# Tuning a nanobody against a bacterial acetyltransferase

The target is the bacterial [ribosomal protein bS18]-alanine N-acetyltransferase.

Target sequence: MSLEESLLFREATVADLKSIMNVENAAFTVPWTEAAFRNEFIINQYAYYLLAVHEEQVVGYAGVWLVLDEGHITNIAIHPDYQGNHYGEALLREMIRVAKERGIVRMTLEVRVSNDVAQGLYKKLGFQDGAIRKNYYPDTKEDALVMWVDL

Starting nanobody, numbered sequentially: QVQLQESGGGLVQAGGSLRLSCAASGNISDIYSMGWYRQAPGKEREFVASIIGGRATLYADSVKGRFTISRDNAKNTVYLQMNSLKPEDTAVYYCAVIKMGSGPGGTPYVYWGQGTQVTVSS

Structure prediction before any mutation:
């Protein structure tokens, strides 16, 4: 069975928390906590999360806060076993499509100034460099580059 | 919490200019976006302009080239310079501030000013 078959997308709910944590713990050395994600699903009325699903397996997720006419991407992750298949790009394109359907006119994100790969992907999708947020990441105190795109 | 104080509205003839100000005070350390919305009588509130990080600006098409948004980070104050005003710019103008929560899983929150009336006579 080829991995090229289908990648499906669906909205996440709190019922997907275990699957999201599986991706998160595998993808990051300093993952968000389960409590932080539970807060997104239970408390944060602005949060929207999208799952990437391959052969009934959750292989990735993306999160966004939809606030007024603006979307702020909180995170995007692909399980390491599925990286290199353009799934991150596909997931981000779907998130942008959903945001447009919801009337969003601009999206933003923060990314480590050292993360050239992620920045390259965002530029491919039309994001432009914006402001620098100093000492943004608590683990390294690395600066964040704010990137934005008009939709 | 964040308190917003708007000023600068008023009555002006078509072609004139006004400068709106919105000063943010209180718990302001993580303000992400500052901007302006407006609402004319009988119409829905509509986006006018916003600024992220003091540089990334966005304008509604109807005001592009006539309005300029800017931010003084030291004062946590956003300004809207409105030039070449038209009667259709008549509305209550609301300052909007998006504050992001700290750390992973923070919850955004939107704060609104009380509004300031802008009236453009023909």
């Amino acid at each position: 069975m080829s991995l090229e078959e289908s990648l499906l997308f669906r909205e996440a709910t709190v019922a997907d928390l275990k699957s999201i944590m599986n991706v998160e713990n595998a993808a990051f050395t300093v993952p968000w906590t389960e409590a932080a994600f539970r807060n997104e699903f239970i408390i944060n009325q602005y949060a929207y999360y999208l799952l990437a699903v391959h052969e009934e397996q959750v292989v990735g997720y993306a999160g966004v806060w939809l606030v007024l006419d603006e979307g702020h991407i909180t995170n995007i992750a692909i399980h390491p076993d599925y990286q290199g298949n353009h799934y991150g790009e596909a997931l981000l394109r779907e998130m942008i499509r959903v945001a447009k359907e919801r009337g969003i006119v601009r999206m933003t994100l923060e990314v480590r100034v050292s993360n050239d790969v992620a920045q390259g992907l965002y530029k491919k999708l039309g994001f432009q460099d914006g402001a620098i947020r100093k000492n943004y990441y608590p683990d390294t105190k690395e600066d964040a580059l704010v990137m934005w795109v008009d939709l | 919490q964040v308190q917003l104080q708007e000023s600068g509205g008023g009555l002006v003839q078509a072609g004139g200019s006004l400068r709106l100000s919105c000063a943010a005070s209180g718990n302001i350390s993580d303000i992400y976006s500052m901007g302006w919305y407006r609402q004319a009588p009988g119409k829905e509130r509509e986006f006018v302009a916003s600024i992220i990080g003091g540089r990334a600006t966005l304008y509604a098409d109807s005001v592009k080239g006539r309005f300029t948004i800017s931010r003084d980070n030291a004062k946590n104050t956003v300004y809207l310079q409105m030039n070449s005003l038209k009667p259709e710019d008549t509305a209550v103008y609301y300052c909007a501030v998006i504050k992001m929560g700290s750390g992973p899983g923070g919850t955004p929150y939107v704060y609104w000013g009380q509004g300031t009336q802008v009236t453009v006579s023909s």

All structures here are computer models, and the binding effects are predicted from them rather than measured.

## CDR2 and the CDR3 loop

The first mutant is L58V, in CDR2. The starting design has no reliable pose, so the contacts of Leu58 are unknown. With this mutation, the complex is predicted to be more stable, and it becomes the running best. Val58 rests against target Val105 and Arg106, where a compact side chain may fit more easily.

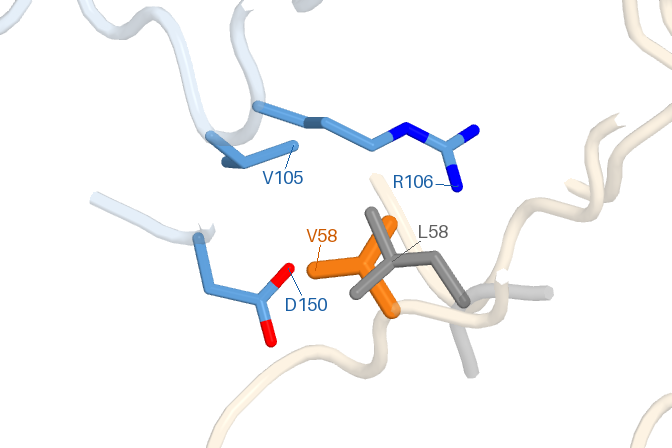
L58V near target Val105, Arg106 and Asp150, with the old side chain gray, the new one orange and target residues blue. These views use one predicted model apiece and draw its polar contacts as dashes; the text follows the consensus of the predictions, so the two can differ.

Next come T57Q, P104L, G106E and T107L. Thr57 grazes target Arg106 and Asp150, while Pro104 lies against target Trp32 and Ala36. Binder Gly106 and Thr107 brush the area around target Asn44. Carrying these mutations, the binder is expected to attach far less firmly, so they are dropped. No dependable pose emerges. Losing the proline might loosen CDR3, but the culprit cannot be singled out.

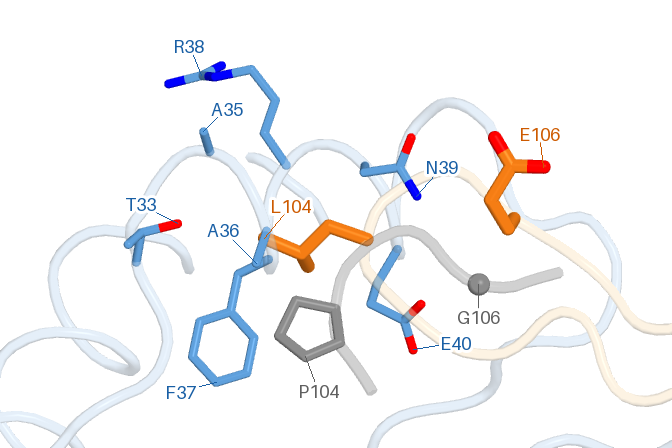
P104L and G106E laid onto the earlier pose, near target Ala36, Asn39 and Glu40.

A56G trims an alanine that touches target Trp148 and hydrogen-bonds through its backbone to target Arg106. The mutation seems to hurt predicted binding and is set aside. The pose becomes uncertain, perhaps because the methyl group helps steady CDR2 in this version of the binder.

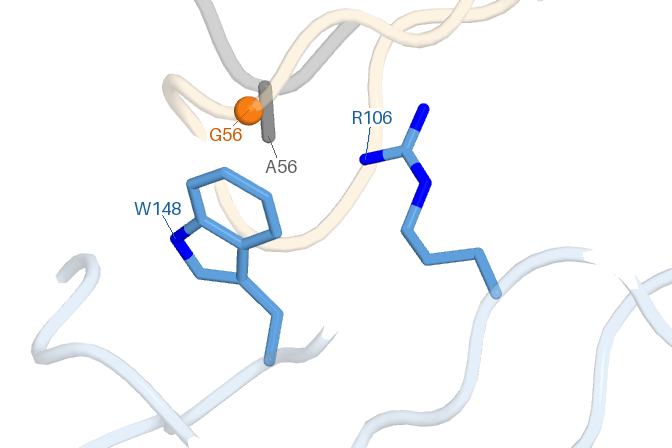
A56G beside target Arg106 and Trp148.

T57Y replaces the threonine that skims target Arg106 and Asp150. With it introduced, predicted affinity falls sharply, and Thr57 stays. The model finds no convincing placement, suggesting that a large ring is hard to accommodate here.

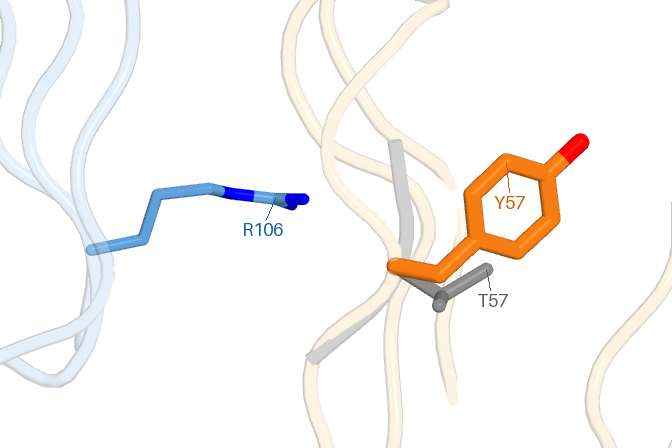
T57Y laid onto the earlier pose, beside target Arg106.

## CDR1 and its neighboring loops

Y32H and R55V arrive together. Tyr32 touches and hydrogen-bonds to target Thr108, whereas Arg55 has no lasting contact. Assuming the binder acquires both, the modelled complex is more stable, and both join the running best. His32 keeps the tyrosine's interactions, and Val55 still has no steady partner, so the contacts do not explain the gain.

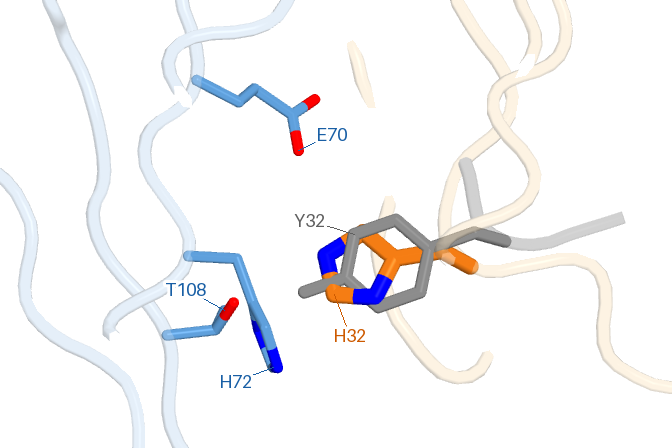
Y32H near target Glu70, His72 and Thr108.

The next mutant combines M100T, G106R, T107I and P108F in CDR3. Met100 lies against target Val67 and His72, and Gly106 skims target Glu40, Asn44 and Trp65. Thr107 hydrogen-bonds to target Asn44, and Pro108 nestles among target Tyr46, Trp65 and Val67. This binder is predicted to hold on much less firmly and is discarded. Its pose is unresolved, and lost packing or lost hydrogen bonding could be responsible.

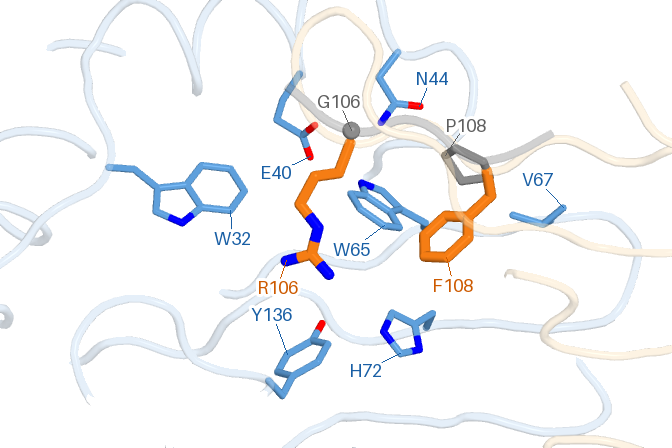
P108F and G106R laid onto the earlier pose, near target Glu40, Asn44, Trp65 and Val67.

P108F alone tests the proline next to target Tyr46, Trp65 and Val67. It appears to hurt predicted binding badly, so Pro108 remains. Again there is no reliable pose. Proline probably both shapes the loop and fits this hydrophobic patch, while phenylalanine is bulkier and frees the backbone. This mutation could account for the previous result by itself.

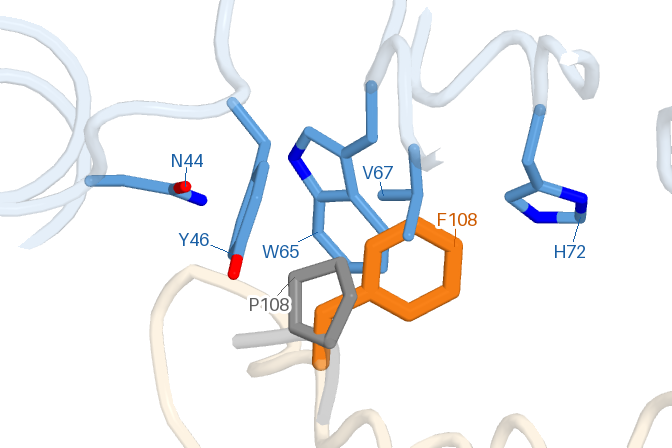
P108F near target Tyr46, Trp65 and Val67.

D30T, S33R, S102T and G103E span CDR1 and CDR3. Asp30 has no steady partner, Ser33 hydrogen-bonds to target Glu70, Ser102 touches target Tyr136, and Gly103 grazes target Trp32. With these introduced, computed affinity drops steeply, and none is kept. The binder has no clear placement. Arginine might be too long to replace serine's close hydrogen bond, though the other mutations are equally untested alone.

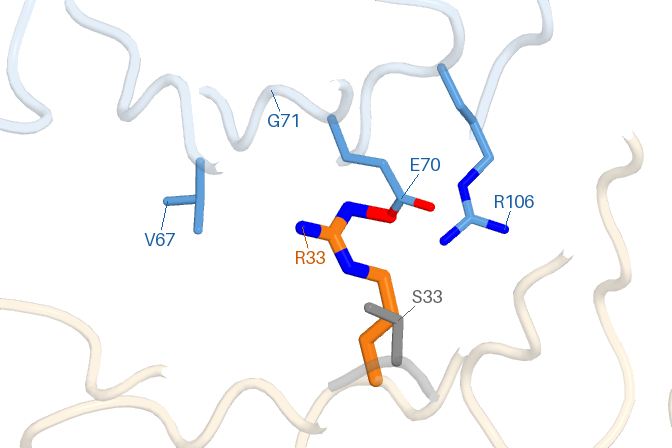
S33R near target Val67, Glu70 and Arg106.

## Around the target's Ala131 and Glu70

G53L adds a side chain where CDR2 makes no consistent contact. With this mutation, the complex is expected to be more stable, making it the running best. Leu53 reaches target Ala131 and Val146, plausibly covering a small nonpolar surface that glycine leaves bare.

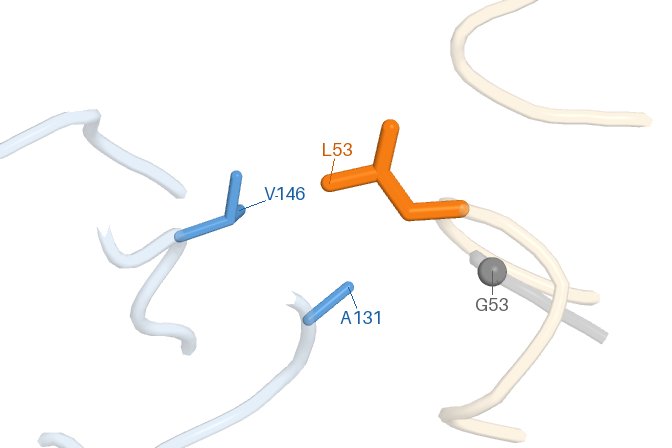
G53L beside target Ala131 and Val146.

S50K changes a serine that only brushes target Glu70 and Arg106. Carrying it, the binder is predicted to attach more firmly, and the mutation is kept. Lys50 forms salt bridges with target Asp69 and Glu70, so complementary charge is a likely reason. Elsewhere, His32 gains a hydrogen bond to target Glu70, and Gly54 pairs backbone to backbone with target Ala131. Some packing disappears, including that of Leu53 against target Val146.

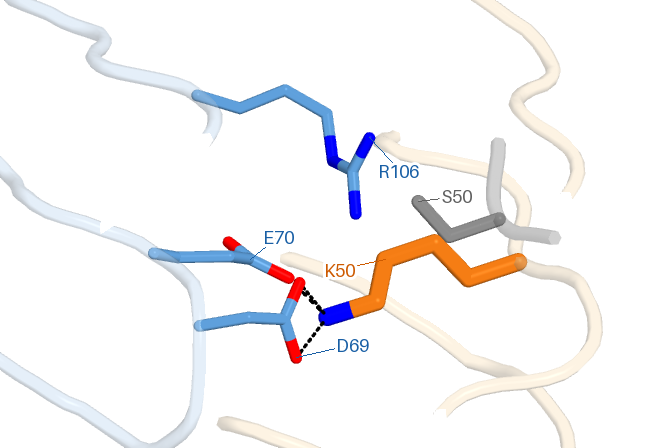
S50K near target Asp69, Glu70 and Arg106.

## The patch around the target's Val67

I52R, G54S, I98L and M100F come next. Ile52 leans on target Glu70 and Arg106, and Gly54 makes the backbone bond to target Ala131. Ile98 meets target Val67 and Leu68, while Met100 meets target Trp65, Val67 and His72. The set seems very damaging to predicted binding and is dropped. No trustworthy pose remains, possibly because several fitted contacts are disturbed at once.

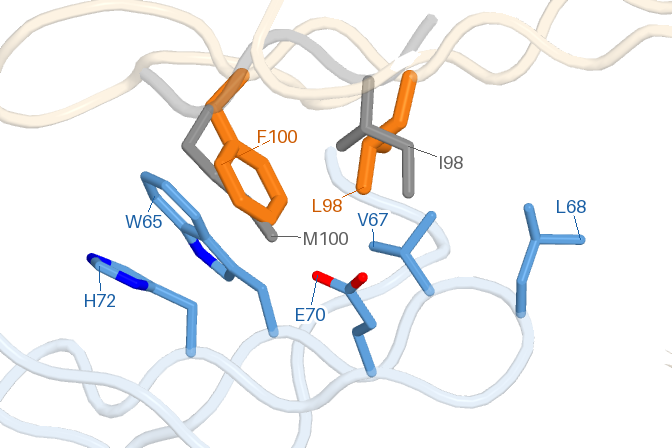
M100F and I98L near target Trp65, Val67, Leu68 and His72.

I98V and S102G shrink two side chains. Ile98 contacts target Val67 and Leu68, and Ser102 now just skims target Trp65 and Tyr136. With both introduced, modelled affinity falls a long way, leaving the running best unchanged. Val98 reaches only target Val67, Gly102 has no steady contact, and Thr107 loses its hydrogen bond to target Asn44. Thinner packing, a floppier loop or both may be responsible.

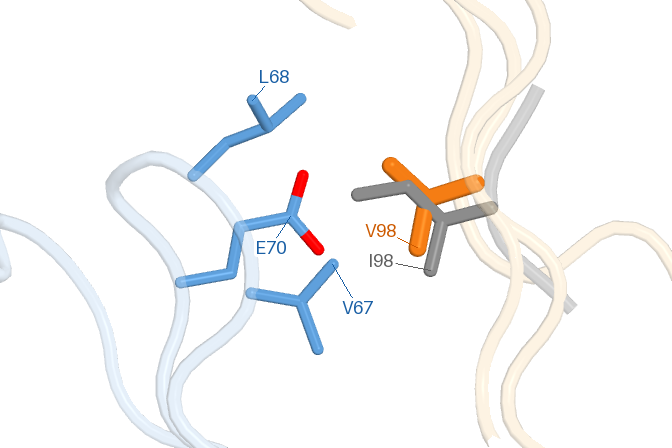
I98V near target Val67, Leu68 and Glu70.

## The CDR3 rim and CDR2

G106E returns alone, replacing the glycine that grazes target Glu40, Asn44 and Trp65. Assuming the binder acquires it, the complex is predicted to be about as stable as before, and Gly106 stays. Glutamate makes the same glancing contacts, although binder Thr107 loses its bond to target Asn44 and binder Val110 leaves target Tyr46. The position seems peripheral enough to tolerate this charge.

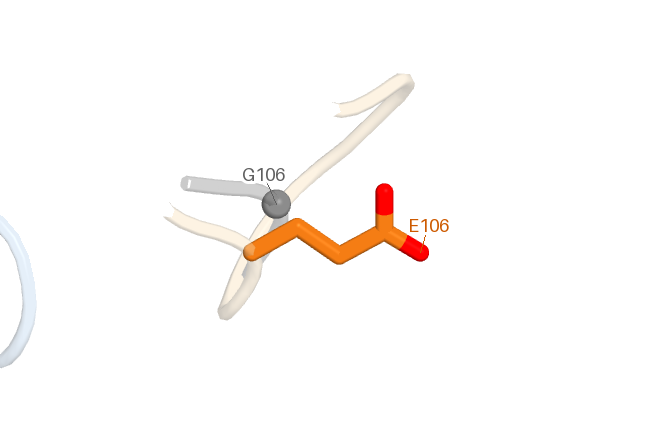
G106E, with no target residue close enough to be drawn.

The next mutant carries K50S, A56G, M100H and T107Q. Lys50 forms salt bridges with target Asp69 and Glu70, and Ala56 now lacks a steady contact. Met100 touches target Trp65, Val67 and His72, while Thr107 hydrogen-bonds to target Asn44. This binder is expected to attach more firmly and becomes the running best.

His100 sits against target Trp65 and His72, and the longer Gln107 hydrogen-bonds to target Asn39 while touching Asn44. The backbones of Gly56 and Thr57 bond to target Arg106, which Val55 now contacts too. These gains may outweigh the lost salt bridges and the lost bond from His32 to target Glu70, but no single mutation can take the credit. A56G hurt the prediction earlier, so its effect may depend on its neighbors, or the other mutations may offset it.

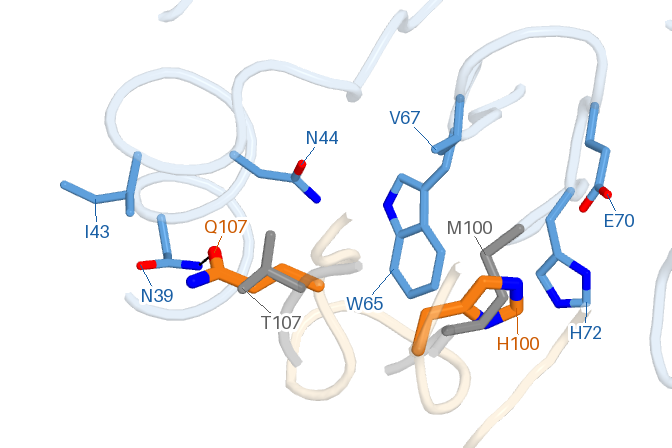
M100H and T107Q near target Asn39, Asn44, Trp65 and His72.

S50N replaces the restored serine, which lightly touches target Glu70. The mutation seems to matter little for predicted binding, so Ser50 is retained. Asn50 and His32 both gain hydrogen bonds to target Glu70, perhaps only repaying the cost of displacing water.

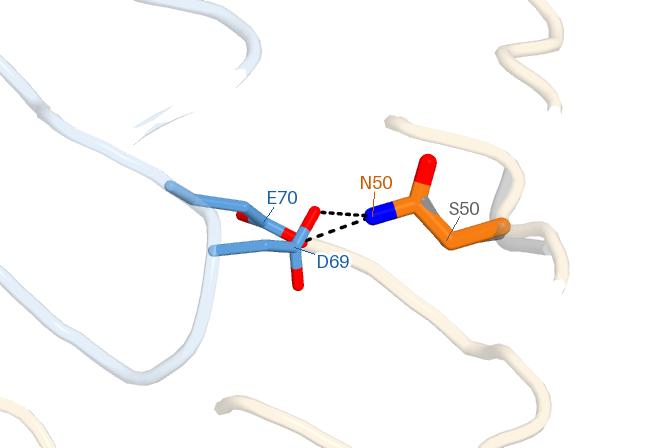
S50N beside target Asp69 and Glu70.

## What this target wants

The best design overall carries Y32H, G53L, R55V, A56G, L58V, M100H and T107Q. Its predicted binding is far better than the start's, and its interface is modelled with confidence.

Final sequence: QVQLQESGGGLVQAGGSLRLSCAASGNISDIHSMGWYRQAPGKEREFVASIILGVGTVYADSVKGRFTISRDNAKNTVYLQMNSLKPEDTAVYYCAVIKHGSGPGGQPYVYWGQGTQVTVSS

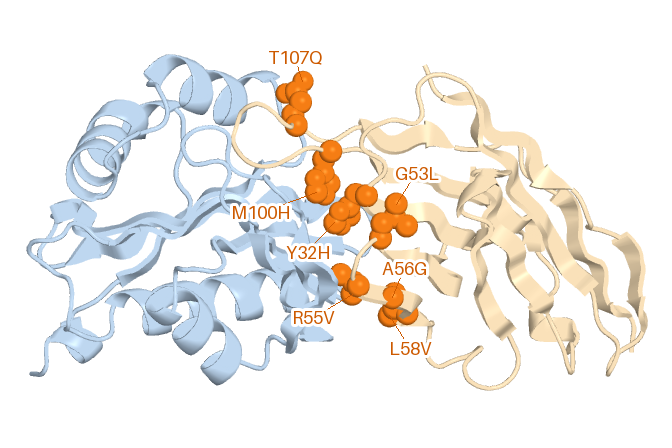
The final complex, with the target pale blue, the binder pale orange and side chains that differ from the start as orange spheres.

The predictions favor close hydrophobic cover of target Tyr46, Trp65, Val67 and Leu68, supplied by binder Ile98, Pro108, Val110 and Trp112. His100 adds a ring beside target Trp65 and His72, Pro104 meets target Trp32 and Ala36, and the polar Gln107 reaches target Asn39.

Around target Arg106, they favor compact residues at binder positions 55 to 58, with backbone free to hydrogen-bond. Ile52 adds packing there, and Gly54 pairs with target Ala131. Leucine at binder position 53 helps when introduced, though it has no steady contact in the final model.

Target Asp69 and Glu70 suit hydrogen-bond donors such as binder Tyr37 and Ser33. Lysine at binder position 50 helps in one setting but is not essential.

The predictions argue most clearly against large aromatic replacements for binder Thr57 and Pro108. They also discourage shrinking Ile98 and Ser102 together, and they do not reward every added hydrogen bond.